# Fitting a minibinder to a helix and strand surface of pantothenate kinase

This site asks one small protein to satisfy two kinds of chemistry. A helix and its adjoining loop present aromatic and aliphatic groups, which favor shelter from water, while the neighboring strands carry charged and polar groups, which need partners if they are covered. The target is type II pantothenate kinase from Oceanobacillus iheyensis, and the binder is a helical protein of 89 residues.

Target sequence: MKRIGIDAGGSLVKVAYEEHGKMHLKTYSSHKMEEVIQWLKTLSPYASFHITGGRSRELNLEGYRVYTIPEFKAIMEGTSYLLHQERKLPKSDYLLVNIGTGTSIFYNENRIAGTGIGGGLLTGLGELLTKESSYTQLIQMAKQGDRTKSDLMVRDIYKDSTSPIDETLTAANFGKVGLDPSNSKEDQMAALIQLIGETILLISHGAAQSVKTSQIVFIGGTLTNNQPLQRVFLHFQEQMNYTATFLNNGGHAGAIGAMLSS

Starting binder: MYSRRAIADGKLSKMSREEQLAVVDKQLEILRKMLESGFDLEDDPYLRERAKRWYRALAELRKAIGDGRYSEELDKKVIDLFKEDDEAN

Predicted complex (target, then binder):
Amino acid sequence: MKRIGIDAGGSLVKVAYEEHGKMHLKTYSSHKMEEVIQWLKTLSPYASFHITGGRSRELNLEGYRVYTIPEFKAIMEGTSYLLHQERKLPKSDYLLVNIGTGTSIFYNENRIAGTGIGGGLLTGLGELLTKESSYTQLIQMAKQGDRTKSDLMVRDIYKDSTSPIDETLTAANFGKVGLDPSNSKEDQMAALIQLIGETILLISHGAAQSVKTSQIVFIGGTLTNNQPLQRVFLHFQEQMNYTATFLNNGGHAGAIGAMLSS
Amino acid sequence: MYSRRAIADGKLSKMSREEQLAVVDKQLEILRKMLESGFDLEDDPYLRERAKRWYRALAELRKAIGDGRYSEELDKKVIDLFKEDDEAN
């Protein structure tokens, strides 16, 4: 491997390299950053390092060829690569939503919006609610839950009377928890992902309207095997008039884009 | 810090026996951890086989140094193995 892409994030380090014409993608805890760097130096002692992410300056790469890539450029280059590889290129321009520890929204090489709502909230509040610290297990709990047991729904308010708005909408996130003692940790985890998804979607939709696009590409590690979150973004497409695109390897867009940038 | 680059560049021959052991032991530890975390290498079988070859070669060199049988010929075998594997990529 002659080029190594590294996205050094707050909680995760992402690595991309090409070997025998195949792209290889790795994810590690940021606590393992020094060990990962020693691995890469051992595997490819003469490689160039293409680095991005908020913690990229913590990488000890003295004596190596290093290219520092701005986060927005790395994310955009990597997303363009993945859109082509997965044959999902939108027919027009698009808003890019990167859901990592927090969420960043990009349009035309600029970060135009953001929120602290993302994977950090999912795992942080998920652990407080369930005592589970594993991302994968938190997602499995959400898949087994019914968020309508924890969320107060519009239908709960209007019961047998005609509702002035869609009865399937959320009236208050977590609004049922104190009222229905039968809600489970799984129900609460499902409701947490619903809260995260609805919040990100409203911010993203507002940004998409401001730049006059209906194409929204969602990337970031918080979407990895997270069908509950993807379902939130898919559910509102017709109602809010946008098209959601997901990338299988979207969590590595920064590492890929860094590796490819020169 | 001790790295595979120091070995690949032939710097072992200029080190004391204690320094040679420190460098080689560090690389063996790194390689052992990579091989033990096998699922990180599941999609890269070429990398896994290289790490195994390197581990075996360095383990042989380590034994020779520890037994007082270090030679530039044995060191060169490791350097040549690294060069071949680095050029194949």

Nothing here is measured: all structures and effects on binding are a model's predictions. Each mutant is made from, and compared with, the best design so far, called the incumbent. Substitutions always refer to the binder.

## The patch around target Thr42 and Pro45

Q: Binder Asp9, in helix 1, hydrogen-bonds to target Tyr46, and binder Trp54, in helix 3, rests on target Leu43. Does D9Y+W54R loosen the predicted hold?

A: Yes, the predicted hold is reduced, and the starting design stays. Tyr9 lies against target Tyr46, and Arg54 hydrogen-bonds to the backbone of target Thr42 and Leu43. The binder shifts, and its Arg4 and Arg5 lose contacts, which may outweigh the new bonds.

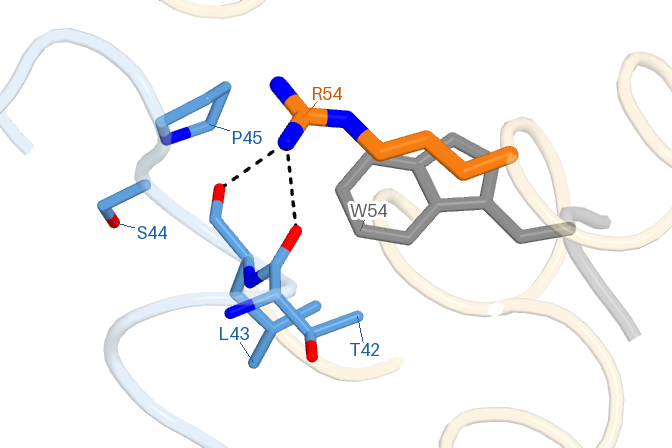
W54R, with the old side chain gray, the new one orange, and target Thr42, Leu43 and Pro45 blue. The close-ups each come from a single predicted structure, whose polar contacts are dashed; the text goes by what most predictions agree on, which may be fewer bonds.

Q: Binder Arg4 touches target Thr42 and Pro45, bonding to the former's backbone. Binder Met34 covers target Trp39 and Leu43, and binder Asp44 hydrogen-bonds to target Tyr17 beside His24. What would you expect R4K+M34Y+D44R to do to binding?

A: Probably weaken it greatly, so the mutant is dropped. The model cannot place this binder reliably, leaving no contacts to explain the loss.

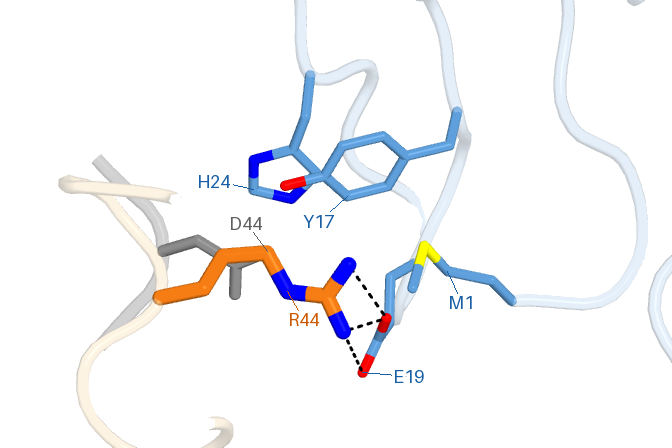
D44R with target Met1, Tyr17, Glu19 and His24.

Q: Binder Arg4 sits on target Thr42 and Pro45, while binder Lys33 grazes target Glu35 and Trp39, and binder Ser37 grazes that same tryptophan. Is R4M+K33E+S37E predicted to bind more strongly or more weakly than the incumbent?

A: Much more strongly, by prediction, and all three substitutions carry forward. Met4 covers target Thr42 and Pro45 without the backbone bond, and the glutamates make little or no contact. Binder Ala8 gains target Pro45 and Tyr46, binder Arg5 trades a bond to target Gly63 for one to Tyr64, and binder Asp9 loses its bond. An uncharged chain may suit this patch better, though the altered overall charge could also contribute.

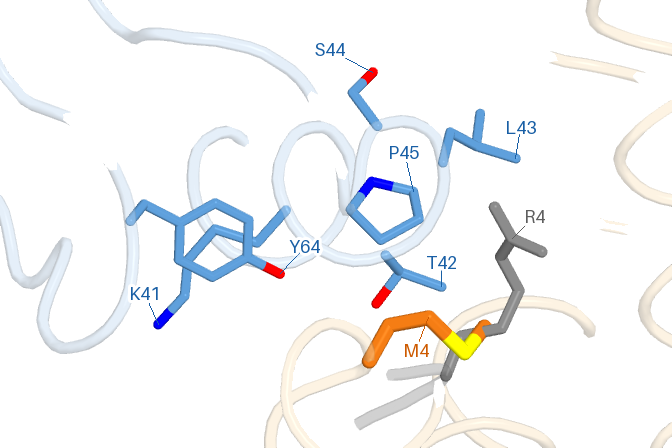
R4M with target Thr42, Pro45 and Tyr64.

## The binder's central helices and termini

Q: Binder Ile30, in helix 2, meets target Gln38, Trp39 and Thr42. The binder's terminal Asn89 hydrogen-bonds to target Glu19 and the His20 backbone. Would I30H+N89W hurt the modelled grip?

A: No, predicted binding holds steady, and the incumbent stays. His30 hydrogen-bonds to target Thr42, while Trp89 lies along target Glu18 and Glu19, bonding to the former's backbone. These gains may offset the lost salt bridge between binder Arg50 and target Glu19.

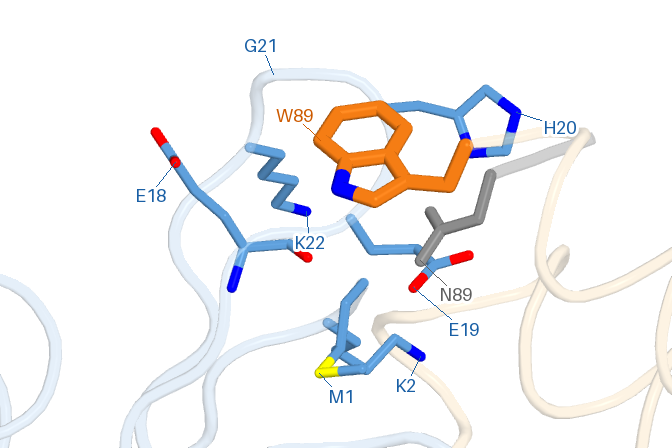
N89W with target Glu18, Glu19 and His20.

Q: In helix 3, binder Leu47 touches target Met1 and Leu43, and binder Trp54 touches target Leu43 and Pro45. Does L47G+W54Y strengthen predicted binding?

A: Yes, predicted binding strengthens, and this mutant becomes the incumbent. Gly47 makes only glancing contact, and Tyr54 keeps target Pro45. Binder Arg50 now leans on target Leu43, and binder Phe82 on target Pro45. Removing bulk may let these other side chains settle closer, though neither substitution is tested alone.

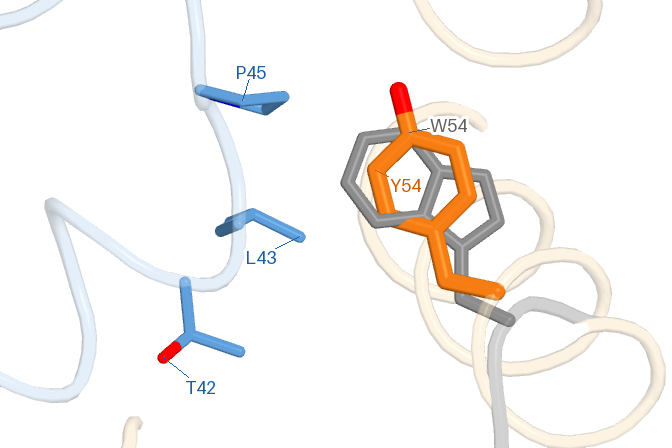
W54Y with target Thr42, Leu43 and Pro45.

Q: Binder Met1 has no lasting partner, and binder Met34, in helix 2, spans target Trp39 and Leu43. Does M1L+M34L reduce the computed affinity?

A: No, computed affinity is about the same, and the incumbent remains. Leu1 stays free, and Leu34 reaches only target Trp39. The salt bridge from binder Asp40 to target Lys26 also disappears, suggesting that neither lost contact is essential.

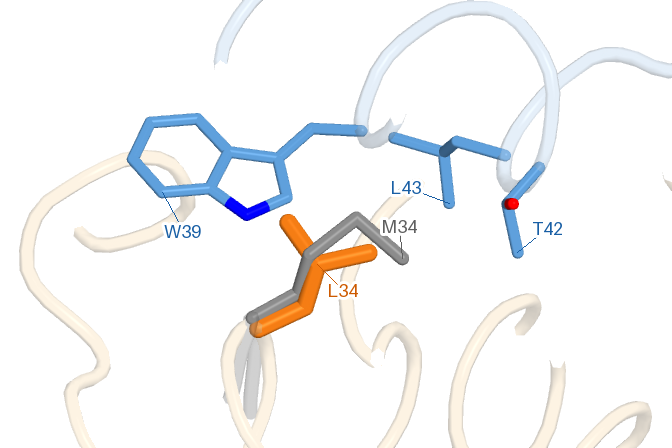
M34L with target Trp39, Thr42 and Leu43.

## Around target Tyr46 and His20

Q: In helix 4, binder Phe82 covers target Pro45 and Tyr46, and binder Lys83 lies against that tyrosine. Does F82W+K83Y loosen the predicted hold?

A: Yes, the predicted hold weakens, and the mutant is set aside. Trp82 keeps both partners, but Tyr83 only skims target Tyr46. Among other losses, binder Tyr54 leaves target Pro45 and binder Arg5 loses its bond to target Tyr64, so the larger rings may crowd this corner.

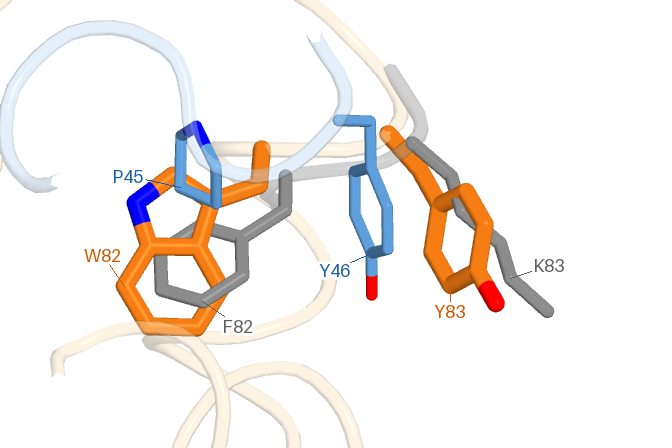
F82W+K83Y with target Pro45 and Tyr46.

Q: Binder Met34 spans target Trp39 and Leu43, while binder Phe82 and Lys83 together cover target Pro45 and Tyr46. What would you expect M34N+F82M+K83L to do to binding, if anything?

A: Probably nothing, so the incumbent stands. Asn34 touches target Trp39, Met82 touches target Pro45, and Leu83 touches target Tyr46. The two nonaromatic chains in helix 4 apparently cover that loop adequately.

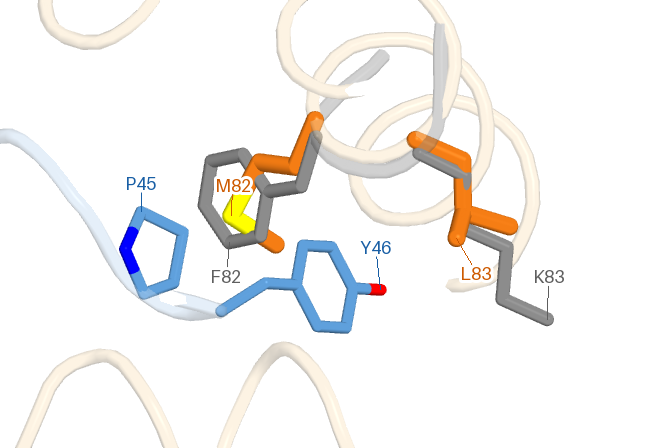
F82M+K83L with target Pro45 and Tyr46.

Q: Binder Ala8 touches target Tyr46, binder Leu31 touches target Thr42, and the binder's own Tyr46, in helix 3, lies over target Glu19 and His20. Is A8R+L31K+Y46I a stronger or weaker predicted binder than the incumbent?

A: Far weaker in the model, and it is discarded. Arg8 hydrogen-bonds to target Pro45, Tyr46 and Gly63, Lys31 bonds to target Thr42, and Ile46 keeps the old partners. However, binder Met4 and Gln27 both lose target Thr42. The new bonds may not repay the cost of burying charges and displacing existing contacts.

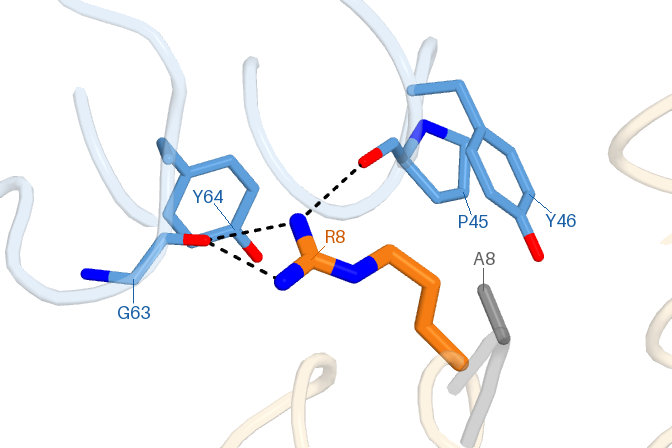
A8R with target Pro45, Tyr46, Gly63 and Tyr64.

Q: Binder Glu33 grazes target Trp39, binder Tyr46 covers target Glu19 and His20, and binder Asp86, in helix 4, meets target Tyr46. Would E33F+Y46G+D86F hurt the modelled grip?

A: Yes, predicted binding weakens, and nothing carries forward. Phe86 reaches target Lys2 and Tyr46, but Phe33 and Gly46 have no lasting partners, and binder Asp44 fits less closely against the strands. Removing the ring at binder position 46 is a plausible cause.

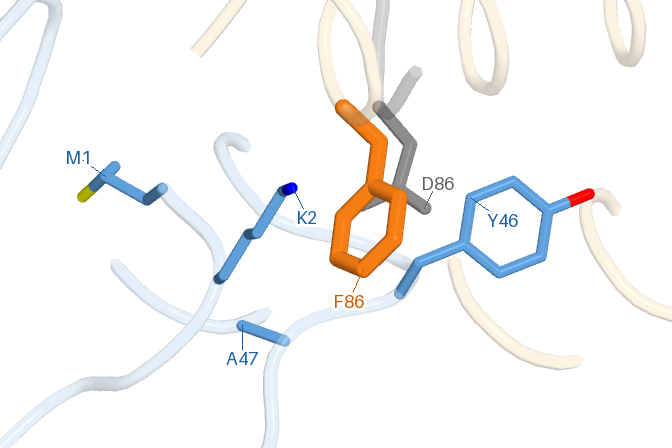
D86F with target Lys2 and Tyr46.

Q: Binder Met4 covers target Thr42 and Pro45, binder Ala8 meets target Tyr46, and binder Tyr46 rests on target Glu19 and His20. Does M4L+A8L+Y46E strengthen predicted binding?

A: No, predicted binding gets weaker, and the incumbent stays. Both leucines keep the old partners, with Leu8 adding target Pro45. Glu46 hydrogen-bonds to target His20 but sits near the likewise negative Glu19. Repulsion may contribute, as may contacts lost by binder Arg5, Tyr54 and Phe82.

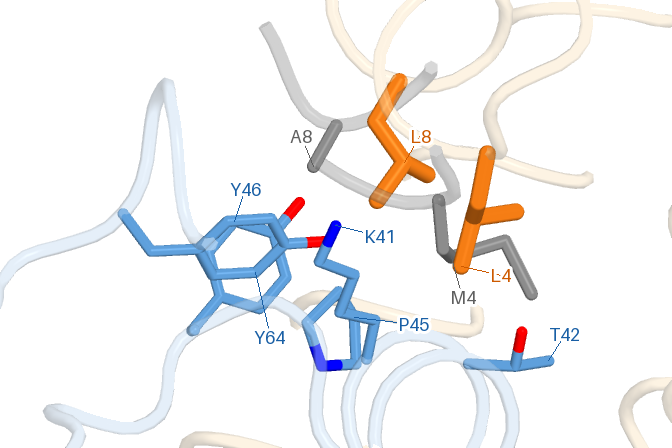
M4L+A8L with target Thr42, Pro45 and Tyr46.

## The binder's acidic loop and helix 3

Q: Binder Asp44 hydrogen-bonds to target Tyr17 and lies against Glu19 and His24. Binder Ala51 grazes target Leu43, and binder Asn89 contacts target Glu19 and His20. Does D44S+A51G+N89Q reduce the computed affinity?

A: Yes, computed affinity falls, and the mutant is dropped. Ser44 bonds to target Glu19 instead of Tyr17, while Gly51 and Gln89 make only faint contact. Relieving the repulsion between two acids apparently fails to make up for the looser fit.

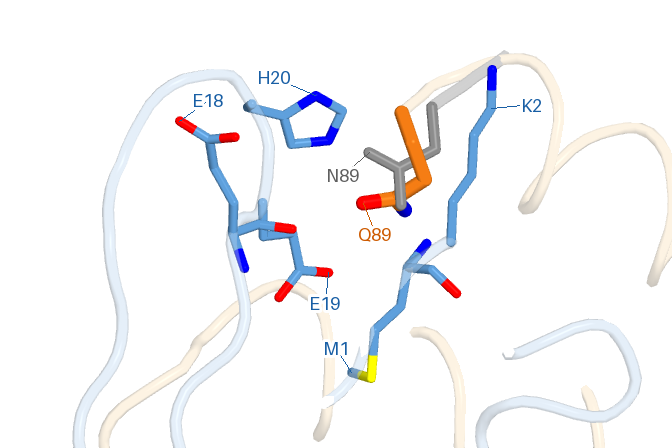
N89Q with target Lys2, Glu18, Glu19 and His20.

Q: Binder Asp40 and Asp43 both form salt bridges with target Lys26, and binder Asp44 bonds to target Tyr17. Does D40V+D43N+D44H loosen the predicted hold?

A: Yes, the predicted hold is reduced, leaving the incumbent in place. Val40 meets target Trp39, Asn43 bonds through its backbone to target Lys26, and His44 merely brushes the target. Losing both salt bridges along with the tyrosine bond is the likely cost.

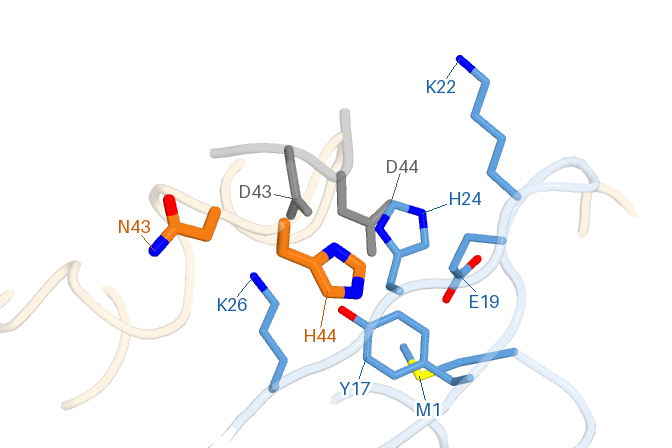
D43N+D44H with target Tyr17, Glu19, His24 and Lys26.

Q: Binder Gly47 skims target Glu19 and Leu43, and binder Tyr54 rests on target Pro45. What would you expect G47L+Y54R to do to binding?

A: Probably weaken it, so neither substitution is kept. Leu47 reaches target Met1 and Tyr17, while binder Asp44 loses packing nearby. Arg54 again bonds to the backbone of target Thr42 and Leu43. The leucine may obstruct the loop, and arginine may be a poor replacement for a ring beside the proline.

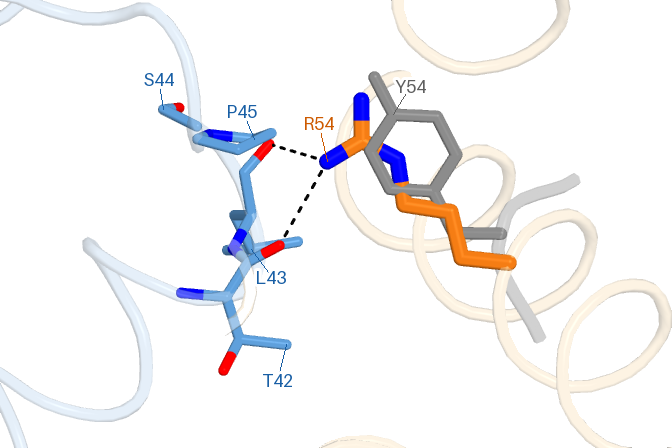
Y54R with target Thr42, Leu43 and Pro45.

Q: Binder Leu41 grazes target Tyr17 and Leu43, binder Asp44 bonds to target Tyr17, and binder Tyr46 covers target Glu19 and His20. Is L41R+D44G+Y46W a stronger or weaker predicted binder than the incumbent?

A: Weaker, by prediction, and it is set aside. Arg41 and Gly44 find no stable partners, and Trp46 scarcely reaches target Glu19. The binder seems to lose much of its fit against the strands.

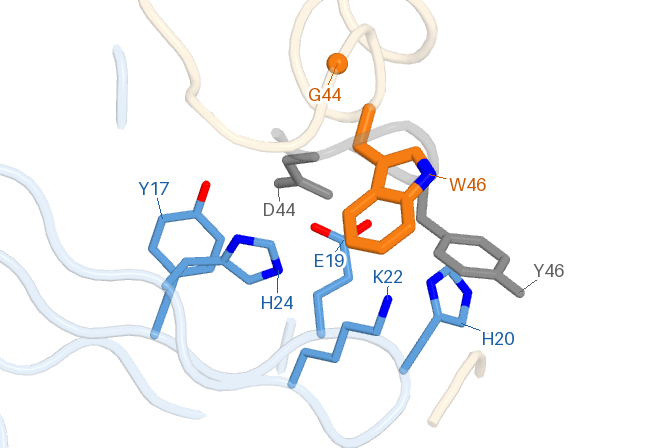
D44G+Y46W with target Tyr17, Glu19, His20 and His24.

## The binder's two ends

Q: Binder Ser3 grazes target Lys41 and Tyr64, binder Met4 covers target Thr42 and Pro45, and binder Phe82 covers target Pro45 and Tyr46. Would S3M+M4T+F82D hurt the modelled grip?

A: Yes, predicted binding weakens sharply, and the mutant is discarded. No trustworthy arrangement emerges, so new contacts cannot be read. Replacing two nonpolar neighbors of target Pro45 with polar ones is a possible cause.

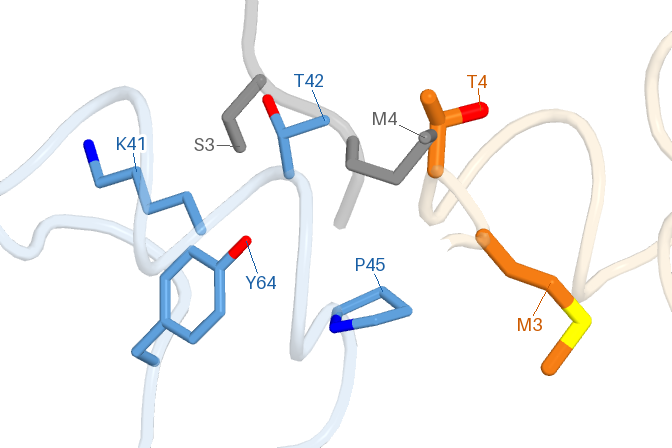
S3M+M4T with target Lys41, Thr42, Pro45 and Tyr64.

Q: Binder Tyr46 and Asn89 both contact target Glu19 and His20, and binder Lys83 lies against target Tyr46. Does Y46T+K83I+N89T strengthen predicted binding?

A: No, predicted binding gets weaker, and the incumbent remains. Ile83 keeps target Tyr46, but Thr46 hardly reaches the old partners and Thr89 moves to target Lys2. Uncovering target Glu19 and His20 probably contributes.

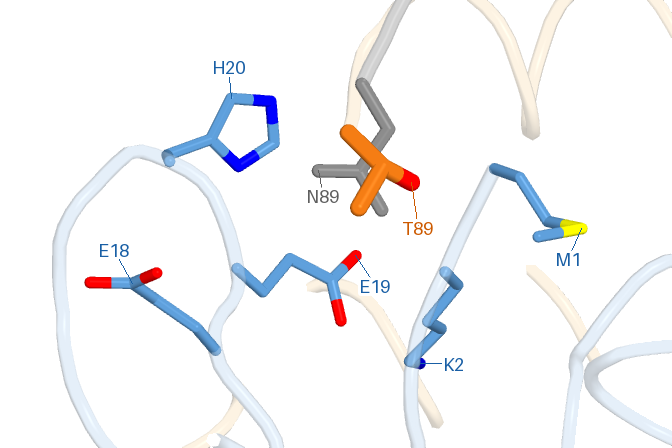
N89T with target Lys2, Glu19 and His20.

## The whole interface

The best design combines R4M+K33E+S37E with L47G+W54Y and is predicted to bind far better than the start.

Final binder: MYSMRAIADGKLSKMSREEQLAVVDKQLEILREMLEEGFDLEDDPYGRERAKRYYRALAELRKAIGDGRYSEELDKKVIDLFKEDDEAN

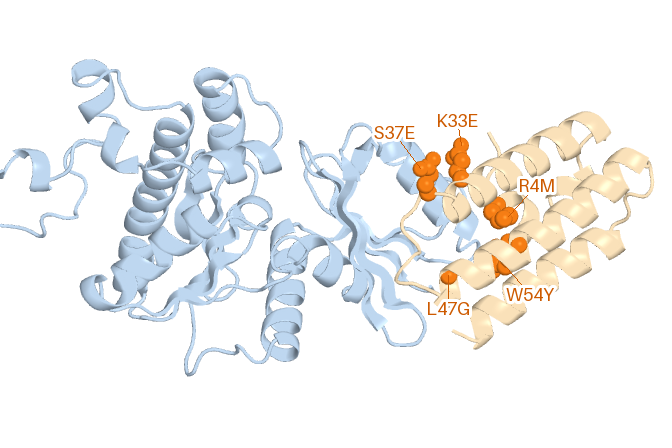
The final complex, with the target pale blue, the binder pale orange, and side chains that differ from the start as orange spheres.

Around target Thr42, Pro45 and Tyr46, the predictions favor largely nonpolar cover from binder Met4, a small Ala8, Leu31, an aromatic Tyr54, and phenylalanine or methionine at position 82. Binder Gln27 adds a hydrogen bond to target Thr42. Binder Ile30, Met34 and Phe39 surround target Trp39, with histidine tolerated at binder position 30 and leucine or asparagine at 34.

Along the strands, they favor matched polar groups: binder Asp40 and Asp43 for target Lys26, binder Asp44 for target Tyr17, and binder Arg50 for target Glu19. They also favor tyrosine at binder position 46, over target Glu19 and His20, with little bulk beside it at 47.

Because the substitutions come in groups, each positional preference is an inference. With that caution, the predictions favor keeping binder Asp44 and Tyr46, and avoiding arginine at binder positions 8 and 54, lysine at 31, polar replacements at 4 and 82, and paired large rings at 82 and 83. They give little reward to new hydrogen bonds that come at the expense of existing packing.